# A minibinder for peptide deformylase

The target is peptide deformylase from a Candidatus Parcubacteria bacterium, an enzyme that removes the formyl group from newly made proteins. The site combines a helical stretch with neighboring strands and loops, and is rich in arginine and lysine.

Target sequence: MKSLPLIPRDDPTLHQLSREVPDPRAPEIHQLIRDMQLTMRVKEGVGLAAPQVGQPLNIFVIDREFVDADRKRQSRWARWFPKQVPAVYINPELVRRSGDVVLLEEGCLSVPGVFGLVPRWEKVTLKAQDQNGRRFRVRASGLLAHVLQHEMDHLAGQLFTEKVKKYTTRK

Starting binder, 82 residues: MLAELLRLLYEDAIDYARSYFGLSEDEAEDVRVRRSREEDEDGRPVESIAVEVDFEDATVVNEVDSEGDVFSYFRPRPPRSR

Structure prediction before any mutation:
């Protein structure tokens, strides 16, 4: 397990459609996922897509503990009806977008120091596979919905800067 | 039973506002109940009920649907005109 370098923002891998993973259980896929998870933690990201580390594959990971702890801390409902958020998303597909579109501030590990307001759906439904090849469905709002849409853009070869309506300043 | 659900949704919205925005219940400006009916990705009906709480700068929403999923989120509001 090792932290992987992030590729430059102008690298073609960040600007092309990522490929389907034929076998989520393959040892090289599991190694990539472990390396991506370490990379995300070291870089302090909430999410990381495989293209960001030079792999044009339909994979992203999220910081499940941060998202899950944030949700449980904020809602009695979540504590009474707990639902684990998957950390690994292979061959994901956004199958439903609902609620309003709102402008939310985003940054990205691949575009350091740049932040802006991006139109995102309030709620999404996503289908994907885990690293055992099992299919699952996630219905998301709030922080999770925001992260899922951002990472799906990476798999489509898009950076958030392509969708920014207004750049913002952090410190 | 409905009243109990609405109370829970409201209380969670207030907790969300306090934790994310540092807002107290006394700063709430309006409360609305919203019912909606949509279709899922397979064309099946999905009904939901939400409590929406307006604060000066944001509306905080807590929503549950007929599949048992709970959604917590916010949307920005324009500044008050005064």
């Amino acid at each position: 397990m090792k932290s992987l370098p992030l590729i430059p923002r102008d690298d073609p891998t960040l600007h092309q459609l990522s490929r389907e993973v034929p076998d989520p259980r393959a040892p090289e896929i599991h190694q990539l996922i472990r390396d991506m998870q370490l990379t995300m933690r070291v870089k302090e990201g909430v999410g990381l897509a495989a293209p960001q580390v030079g792999q044009p594959l339909n994979i992203f990971v999220i910081d499940r503990e941060f998202v899950d702890a944030d949700r449980k801390r904020q809602s009695r409902w979540a504590r009474w009806f707990p639902k684990q958020v998957p950390a690994v998303y292979i061959n994901p597909e956004l199958v439903r977008r609902s609620g309003d579109v709102v402008l939310l501030e985003e940054g990205c590990l691949s575009v350091p120091g740049v932040f802006g307001l991006v139109p995102r759906w309030e709620k999404v439904t996503l289908k994907a596979q885990d690293q055992n090849g099992r299919r699952f469905r996630v219905r998301a709002s709030g922080l999770l919905a925001h992260v899922l849409q951002h990472e799906m853009d990476h798999l489509a070869g898009q950076l958030f800067t392509e969708k920014v309506k207004k750049y913002t300043t952090r410190k | 039973m409905l009243a109990e659900l609405l109370r829970l949704l409201y209380e969670d919205a207030i907790d969300y506002a306090r934790s994310y925005f540092g807002l107290s219940e006394d700063e709430a400006e309006d409360v609305r109940v919203r019912r909606s009916r949509e279709e899922d990705e397979d064309g099946r009906p999905v009904e939901s009920i939400a409590v929406e709480v307006d604060f000066e700068d944001a509306t905080v929403v807590n929503e549950v649907d007929s599949e048992g999923d709970v959604f917590s989120y916010f949307r920005p509001r324009p500044p008050r005109s005064r």

Every complex here is a model, and every outcome is a prediction rather than a measurement. Each design is compared with the working design, the best so far, which changes only when a variant improves on it.

## Tyr73 to Thr

The predicted verdict on Tyr73 to Thr is strongly detrimental. On binder strand 4, the tyrosine rests against target Glu122, Lys123 and Ser141. With threonine, no reliable binding arrangement emerges, perhaps because the short side chain cannot cover that surface.

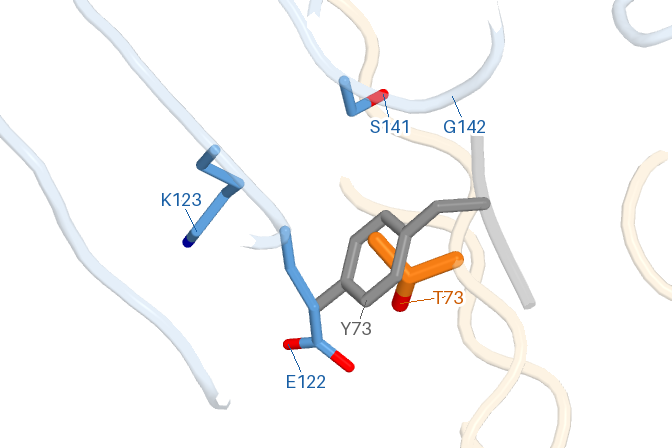
Tyr73 to Thr, with the old side chain gray, the new one orange, and target Glu122, Lys123 and Ser141 blue. Each close-up shows one of several predicted models, with close polar atoms joined by dashes; the description keeps to bonds found in a majority of the models.

## Asp15 to Tyr and Phe74 to Tyr

With Asp15 to Tyr and Phe74 to Tyr, the binder is predicted to outperform the working design. On helix 1, position 15 trades a salt bridge with target Arg76 for packing along Arg73 through Arg76 and a hydrogen bond to the Lys72 backbone. On strand 4, Tyr74 settles against target Leu104, which phenylalanine only grazes. Broader packing may explain the gain, and both substitutions carry forward.

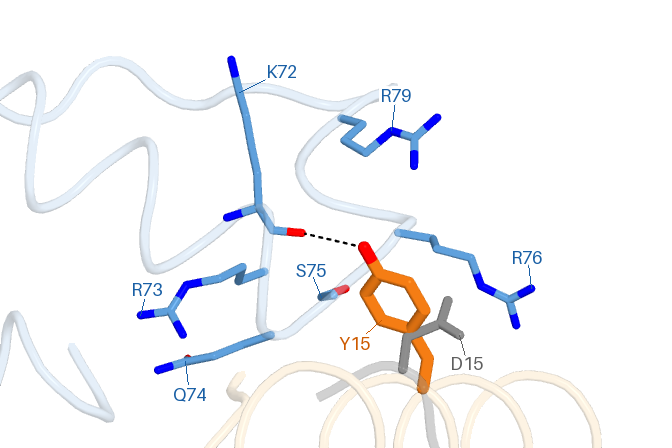
Asp15 to Tyr beside target Lys72 through Arg76.

## Asp69 to Glu and Phe71 to Asn

Asp69 to Glu with Phe71 to Asn is expected to weaken the complex greatly. On strand 4, Asp69 pairs with target Lys83 and Arg139, while binder Phe71 covers target Lys123 and Arg139 through Ser141. The variant cannot be placed confidently. Losing the ring is a plausible cause, though the longer acid may contribute.

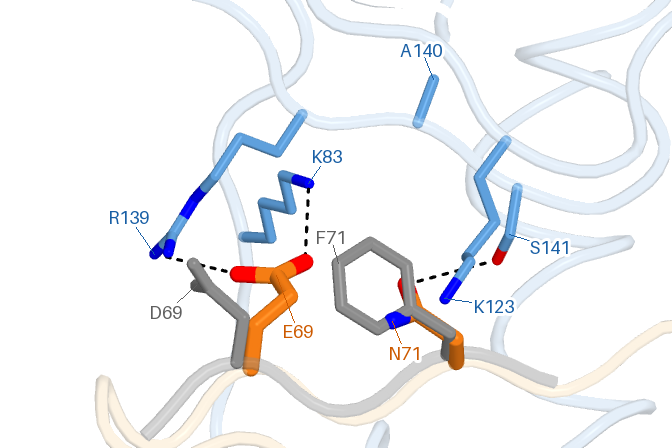
Asp69 to Glu and Phe71 to Asn near target Lys83, Lys123 and Arg139.

## Glu41 to Ile

When it comes to Glu41 to Ile, predicted binding gets much worse. This loop glutamate lies against target Val95 and forms salt bridges with Lys127 and Arg137. Isoleucine cannot pair with those charges, which may explain why the binder finds no convincing position.

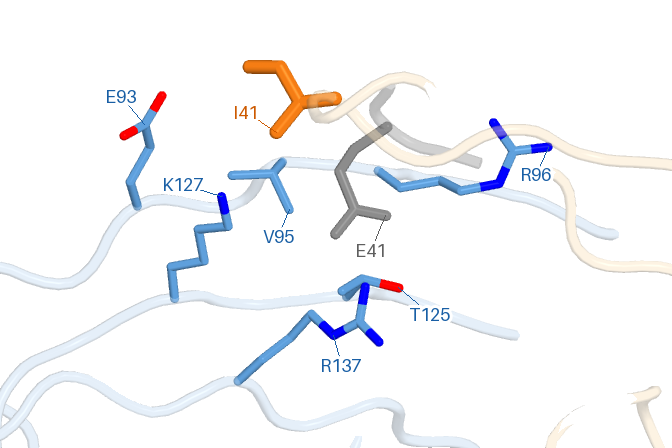
Glu41 to Ile near target Val95, Lys127 and Arg137.

## Tyr16 to Phe

Tyr16 to Phe is favorable for predicted binding. Either ring on helix 1 lies against target Gln74, and binder Tyr20 now meets target Asp70. Removing the hydroxyl may let the helix settle differently, though the direct contact does not explain the gain. Phe16 is kept.

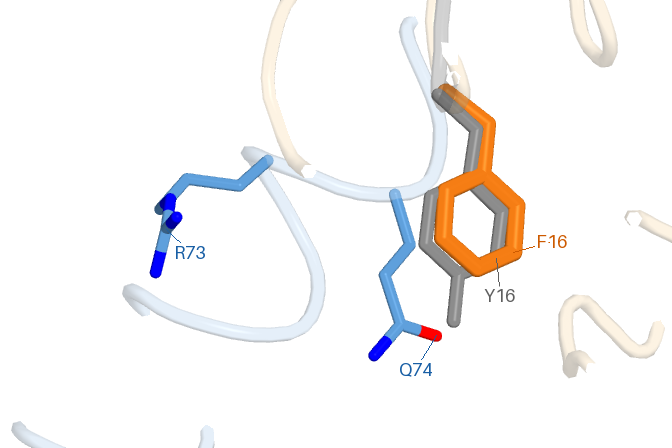
Tyr16 to Phe beside target Arg73 and Gln74.

## Asn62 to Gln and Tyr73 to Phe

For Asn62 to Gln with Tyr73 to Phe, the computed verdict is beneficial. On strand 3, the longer glutamine hydrogen-bonds to the backbone of target Gln74, a residue asparagine scarcely reaches. Binder Phe73 preserves the tyrosine's packing, and binder Ser72 gains a main-chain hydrogen bond with target Gly142. Both substitutions carry forward, their separate contributions unknown.

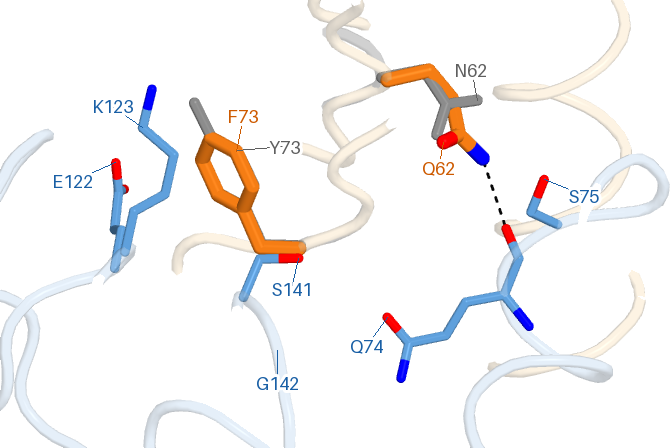
Asn62 to Gln and Tyr73 to Phe with target Gln74, Glu122, Lys123 and Ser141.

## Glu38 to Ile and Arg75 to Leu

The design with Glu38 to Ile and Arg75 to Leu is predicted to perform far worse than the working design. Strand 1 loses the Glu38 salt bridge to target Arg96. On strand 4, leucine still touches target Val102 but cannot replace arginine's pairing with Asp100 and Glu122. Lost charge complementarity is the likely cost.

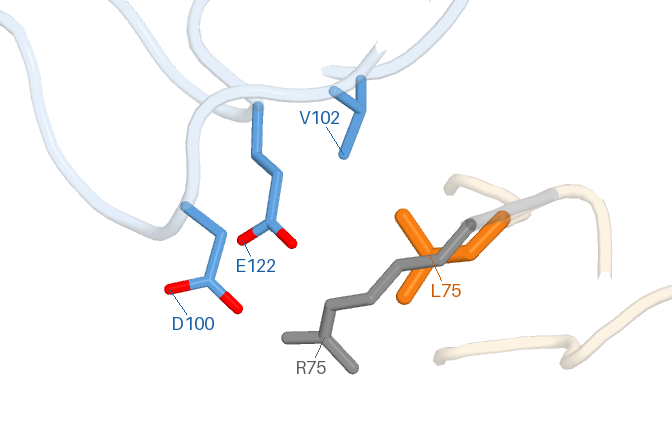
Arg75 to Leu near target Asp100, Val102 and Glu122.

## Asp12 to Ala and Glu38 to Arg

Note that Asp12 to Ala with Glu38 to Arg is expected to weaken the complex severely. On helix 1, Asp12 hydrogen-bonds to target Ser75 and the Arg76 backbone, which alanine's methyl group cannot do. Binder Arg38 would face a like charge in target Arg96. No dependable arrangement results, and either change could be responsible.

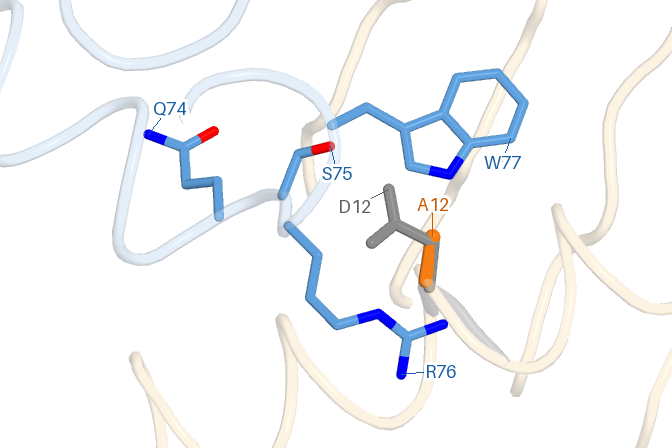
Asp12 to Ala, overlaid on the earlier design's pose, with target Ser75, Arg76 and Trp77.

## Tyr15 to Asp and Ser72 to Ala

With Tyr15 to Asp and Ser72 to Ala, modeled binding falls sharply. Aspartate only skims target Arg76 and Arg79, giving up the ring's broad coverage. Binder Ala72 retains contact with target Gln74 and Ser141 but loses the bond to Gly142. Binder Ser19 and Tyr20 also lose packing, suggesting a loosened helix 1.

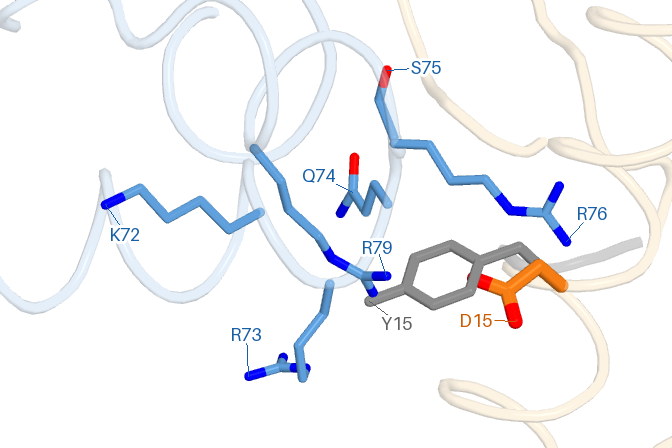
Tyr15 to Asp with target Lys72 through Arg76 and Arg79.

## Asp12 to Ala and Tyr15 to Asp

Combining Asp12 to Ala with Tyr15 to Asp is highly unfavorable for predicted binding. Alanine touches target Arg76 and the new aspartate pairs with target Arg79, but the former hydrogen bonds of both positions disappear. A new salt bridge apparently cannot repay those losses and the missing ring.

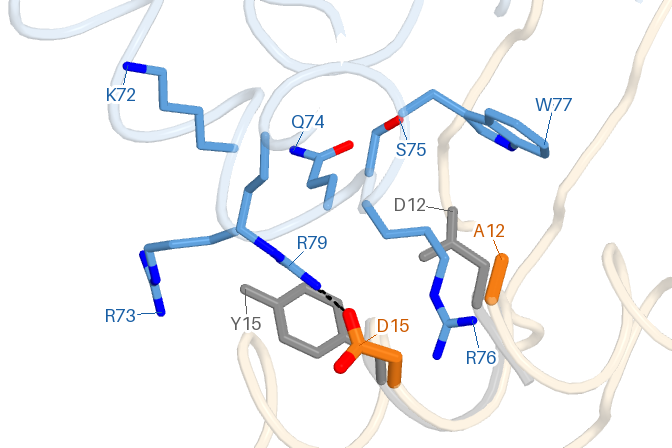
Asp12 to Ala and Tyr15 to Asp along target Lys72 through Trp77 and Arg79.

## Ala58 to Val and Ser72 to His

Ala58 to Val with Ser72 to His comes out as essentially inconsequential in the prediction. Position 58, on strand 3, has no persistent target contact either way. Histidine keeps the backbone bonds to target Ser141 and Gly142 and adds packing against Arg71 and Ser75. Losses elsewhere, including binder Val70 against target Trp77, may offset this. Neither substitution is kept.

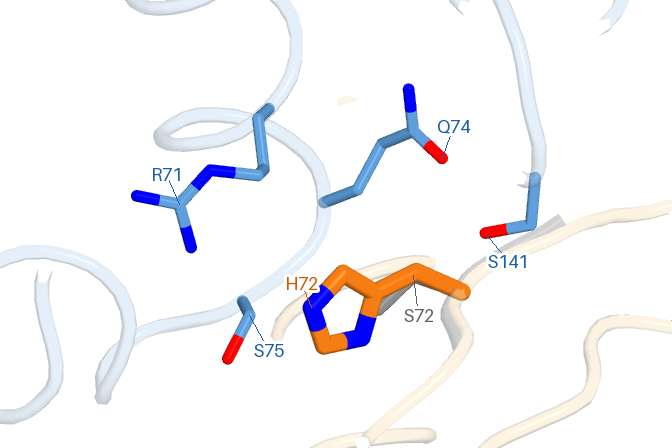
Ser72 to His among target Arg71, Gln74, Ser75 and Ser141.

## Phe16 to His and Ser72 to Thr

The Phe16 to His and Ser72 to Thr design is predicted to fall far below the working design. Its placement is uncertain, so contacts cannot settle why. A more polar ring may suit target Gln74 poorly, or branched threonine may disturb the backbone bonds to target Ser141 and Gly142.

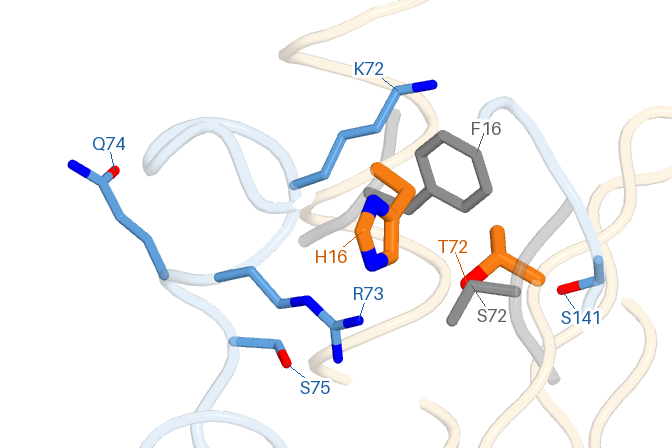
Phe16 to His and Ser72 to Thr near target Gln74 and Ser141.

## Asp40 to Pro and Glu41 to Ile

Asp40 to Pro with Glu41 to Ile is expected to weaken the complex. Position 40, on strand 1, only brushes target Arg96 before and after. Isoleucine leans on that arginine but forfeits the salt bridges to target Lys127 and Arg137, again suggesting that this loop needs its acid.

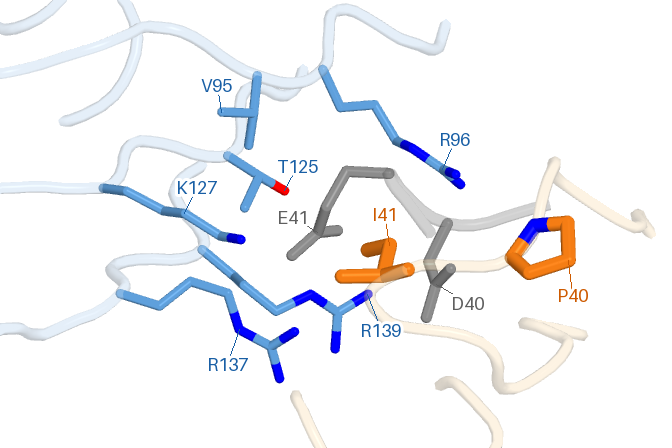
Asp40 to Pro and Glu41 to Ile near target Arg96, Lys127 and Arg137.

## Leu5 to Lys and Arg75 to Val

As for Leu5 to Lys with Arg75 to Val, computed binding gets far worse. Position 5, on helix 1, loses only a glancing contact with target Trp77. Valine, like leucine earlier, touches target Val102 without pairing with Asp100 or Glu122, making position 75 the likelier cause.

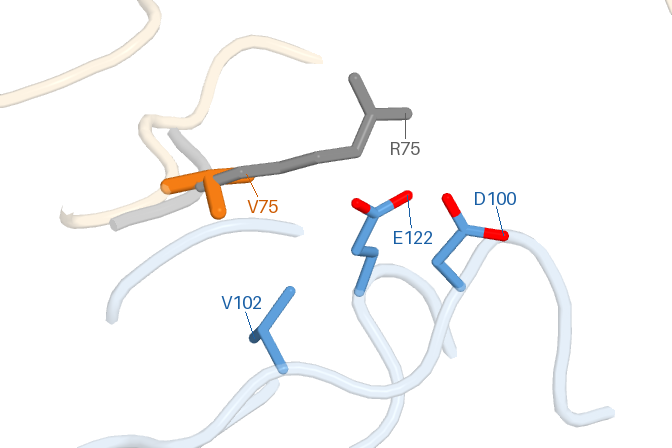
Arg75 to Val beside target Asp100, Val102 and Glu122.

## Leu8 to Asp and Ser72 to Gly

Leu8 to Asp with Ser72 to Gly is unfavorable for modeled binding. On helix 1, position 8 exchanges hydrophobic contact with target Trp77 for a hydrogen bond from its own backbone to target Arg76. Glycine keeps the bond to target Ser141 but loses Gln74 and Gly142. Reduced packing and greater flexibility may both matter.

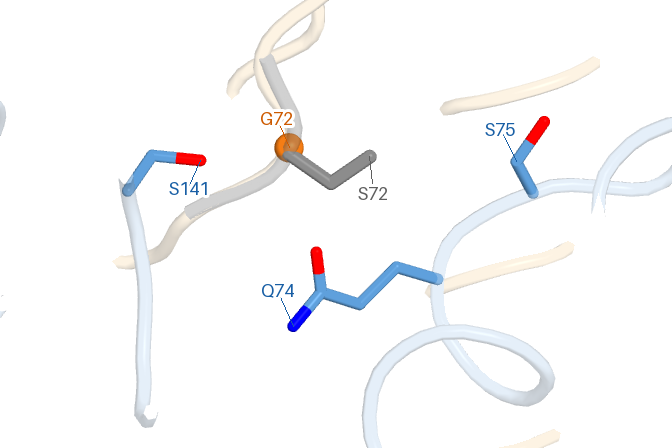
Ser72 to Gly with target Gln74, Ser75 and Ser141.

## Asp40 to Arg and Asp65 to Ser

The predicted verdict on Asp40 to Arg with Asp65 to Ser is detrimental. The new arginine sits near target Arg137 and Arg139, while serine on strand 3 gives up the salt bridge to Arg139. Both changes probably worsen the match to this positive patch.

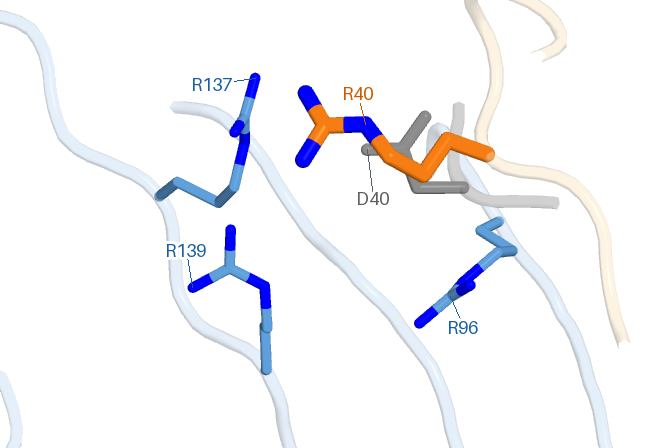
Asp40 to Arg near target Arg96, Arg137 and Arg139.

## Tyr15 to Gln and Gln62 to Tyr

With Tyr15 to Gln and Gln62 to Tyr, the binder is predicted to trail the working design by far. Binder Tyr62 keeps the bond to the target's Gln74 backbone and adds packing, but binder Gln15 hardly reaches target Arg76. Losing the ring at position 15 again seems costly.

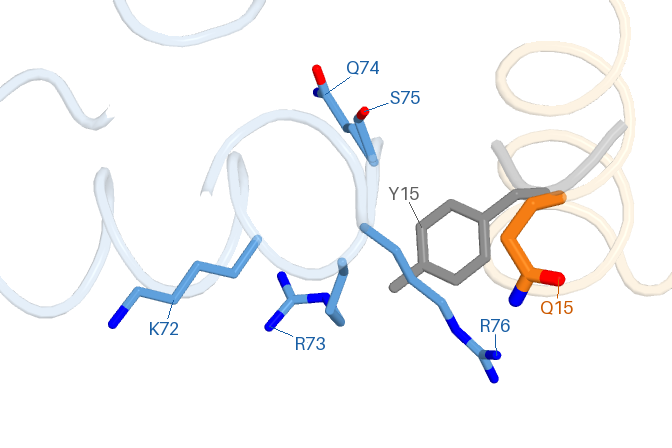
Tyr15 to Gln alongside target Lys72 through Arg76.

## Glu11 to Tyr and Asp65 to Gln

Glu11 to Tyr with Asp65 to Gln is expected to weaken the complex greatly. Glu11, on helix 1, has no lasting target contact in the working design, whereas binder Asp65 pairs with target Arg139. No trustworthy complex emerges. The lost charge may be responsible, but so may the bulky tyrosine.

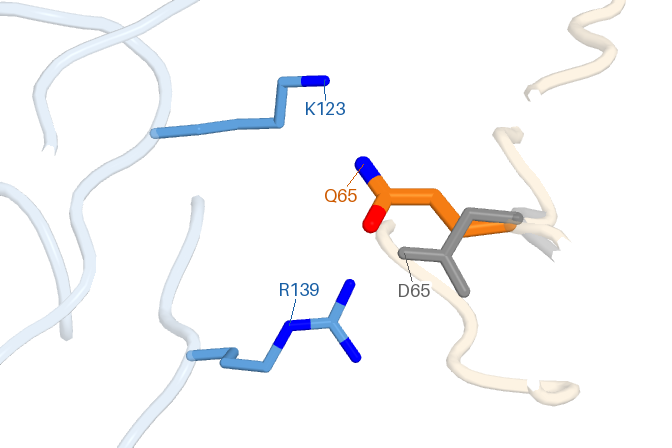
Asp65 to Gln, overlaid on the earlier design's pose, with target Lys123 and Arg139.

## The resulting design

The best design carries Asp15 to Tyr, Tyr16 to Phe, Asn62 to Gln, Tyr73 to Phe and Phe74 to Tyr, and is predicted to bind far better than the start.

Its sequence: MLAELLRLLYEDAIYFARSYFGLSEDEAEDVRVRRSREEDEDGRPVESIAVEVDFEDATVVQEVDSEGDVFSFYRPRPPRSR

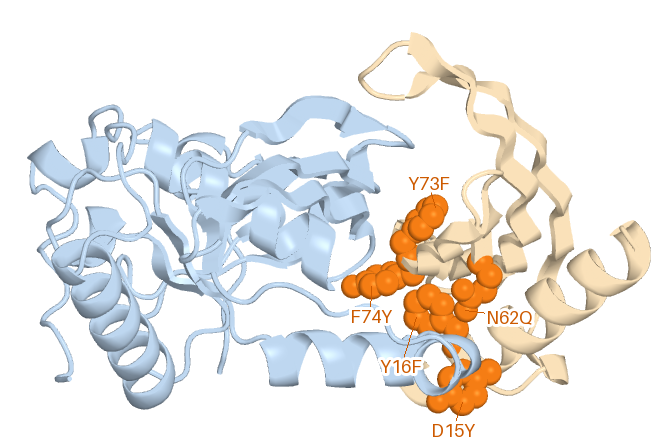
The whole final complex, with the target pale blue, the binder pale orange, and side chains that differ from the start as orange spheres.

## What this target wants

Against the target's helical stretch, the predictions favor binder Tyr15 and Phe16 for aromatic packing, supported by hydrophobic Leu8 and hydrogen-bonding Asp12 and Gln62. Beside target Lys123 and Ser141, they favor rings at binder positions 71 and 73, with serine or histidine between them maintaining the backbone bonds.

Around this core, they favor complementary charges: binder acids at 38, 41 and 65 facing target Arg96, Lys127, Arg137 and Arg139, and binder Arg75 facing target Asp100 and Glu122. Only positions 16, 41 and 73 are tested alone, so the other preferences are less certain. On these predictions, avoid replacing interface rings with small or polar side chains, trading salt bridges for hydrophobic residues, and placing positive charge beside the target's arginines.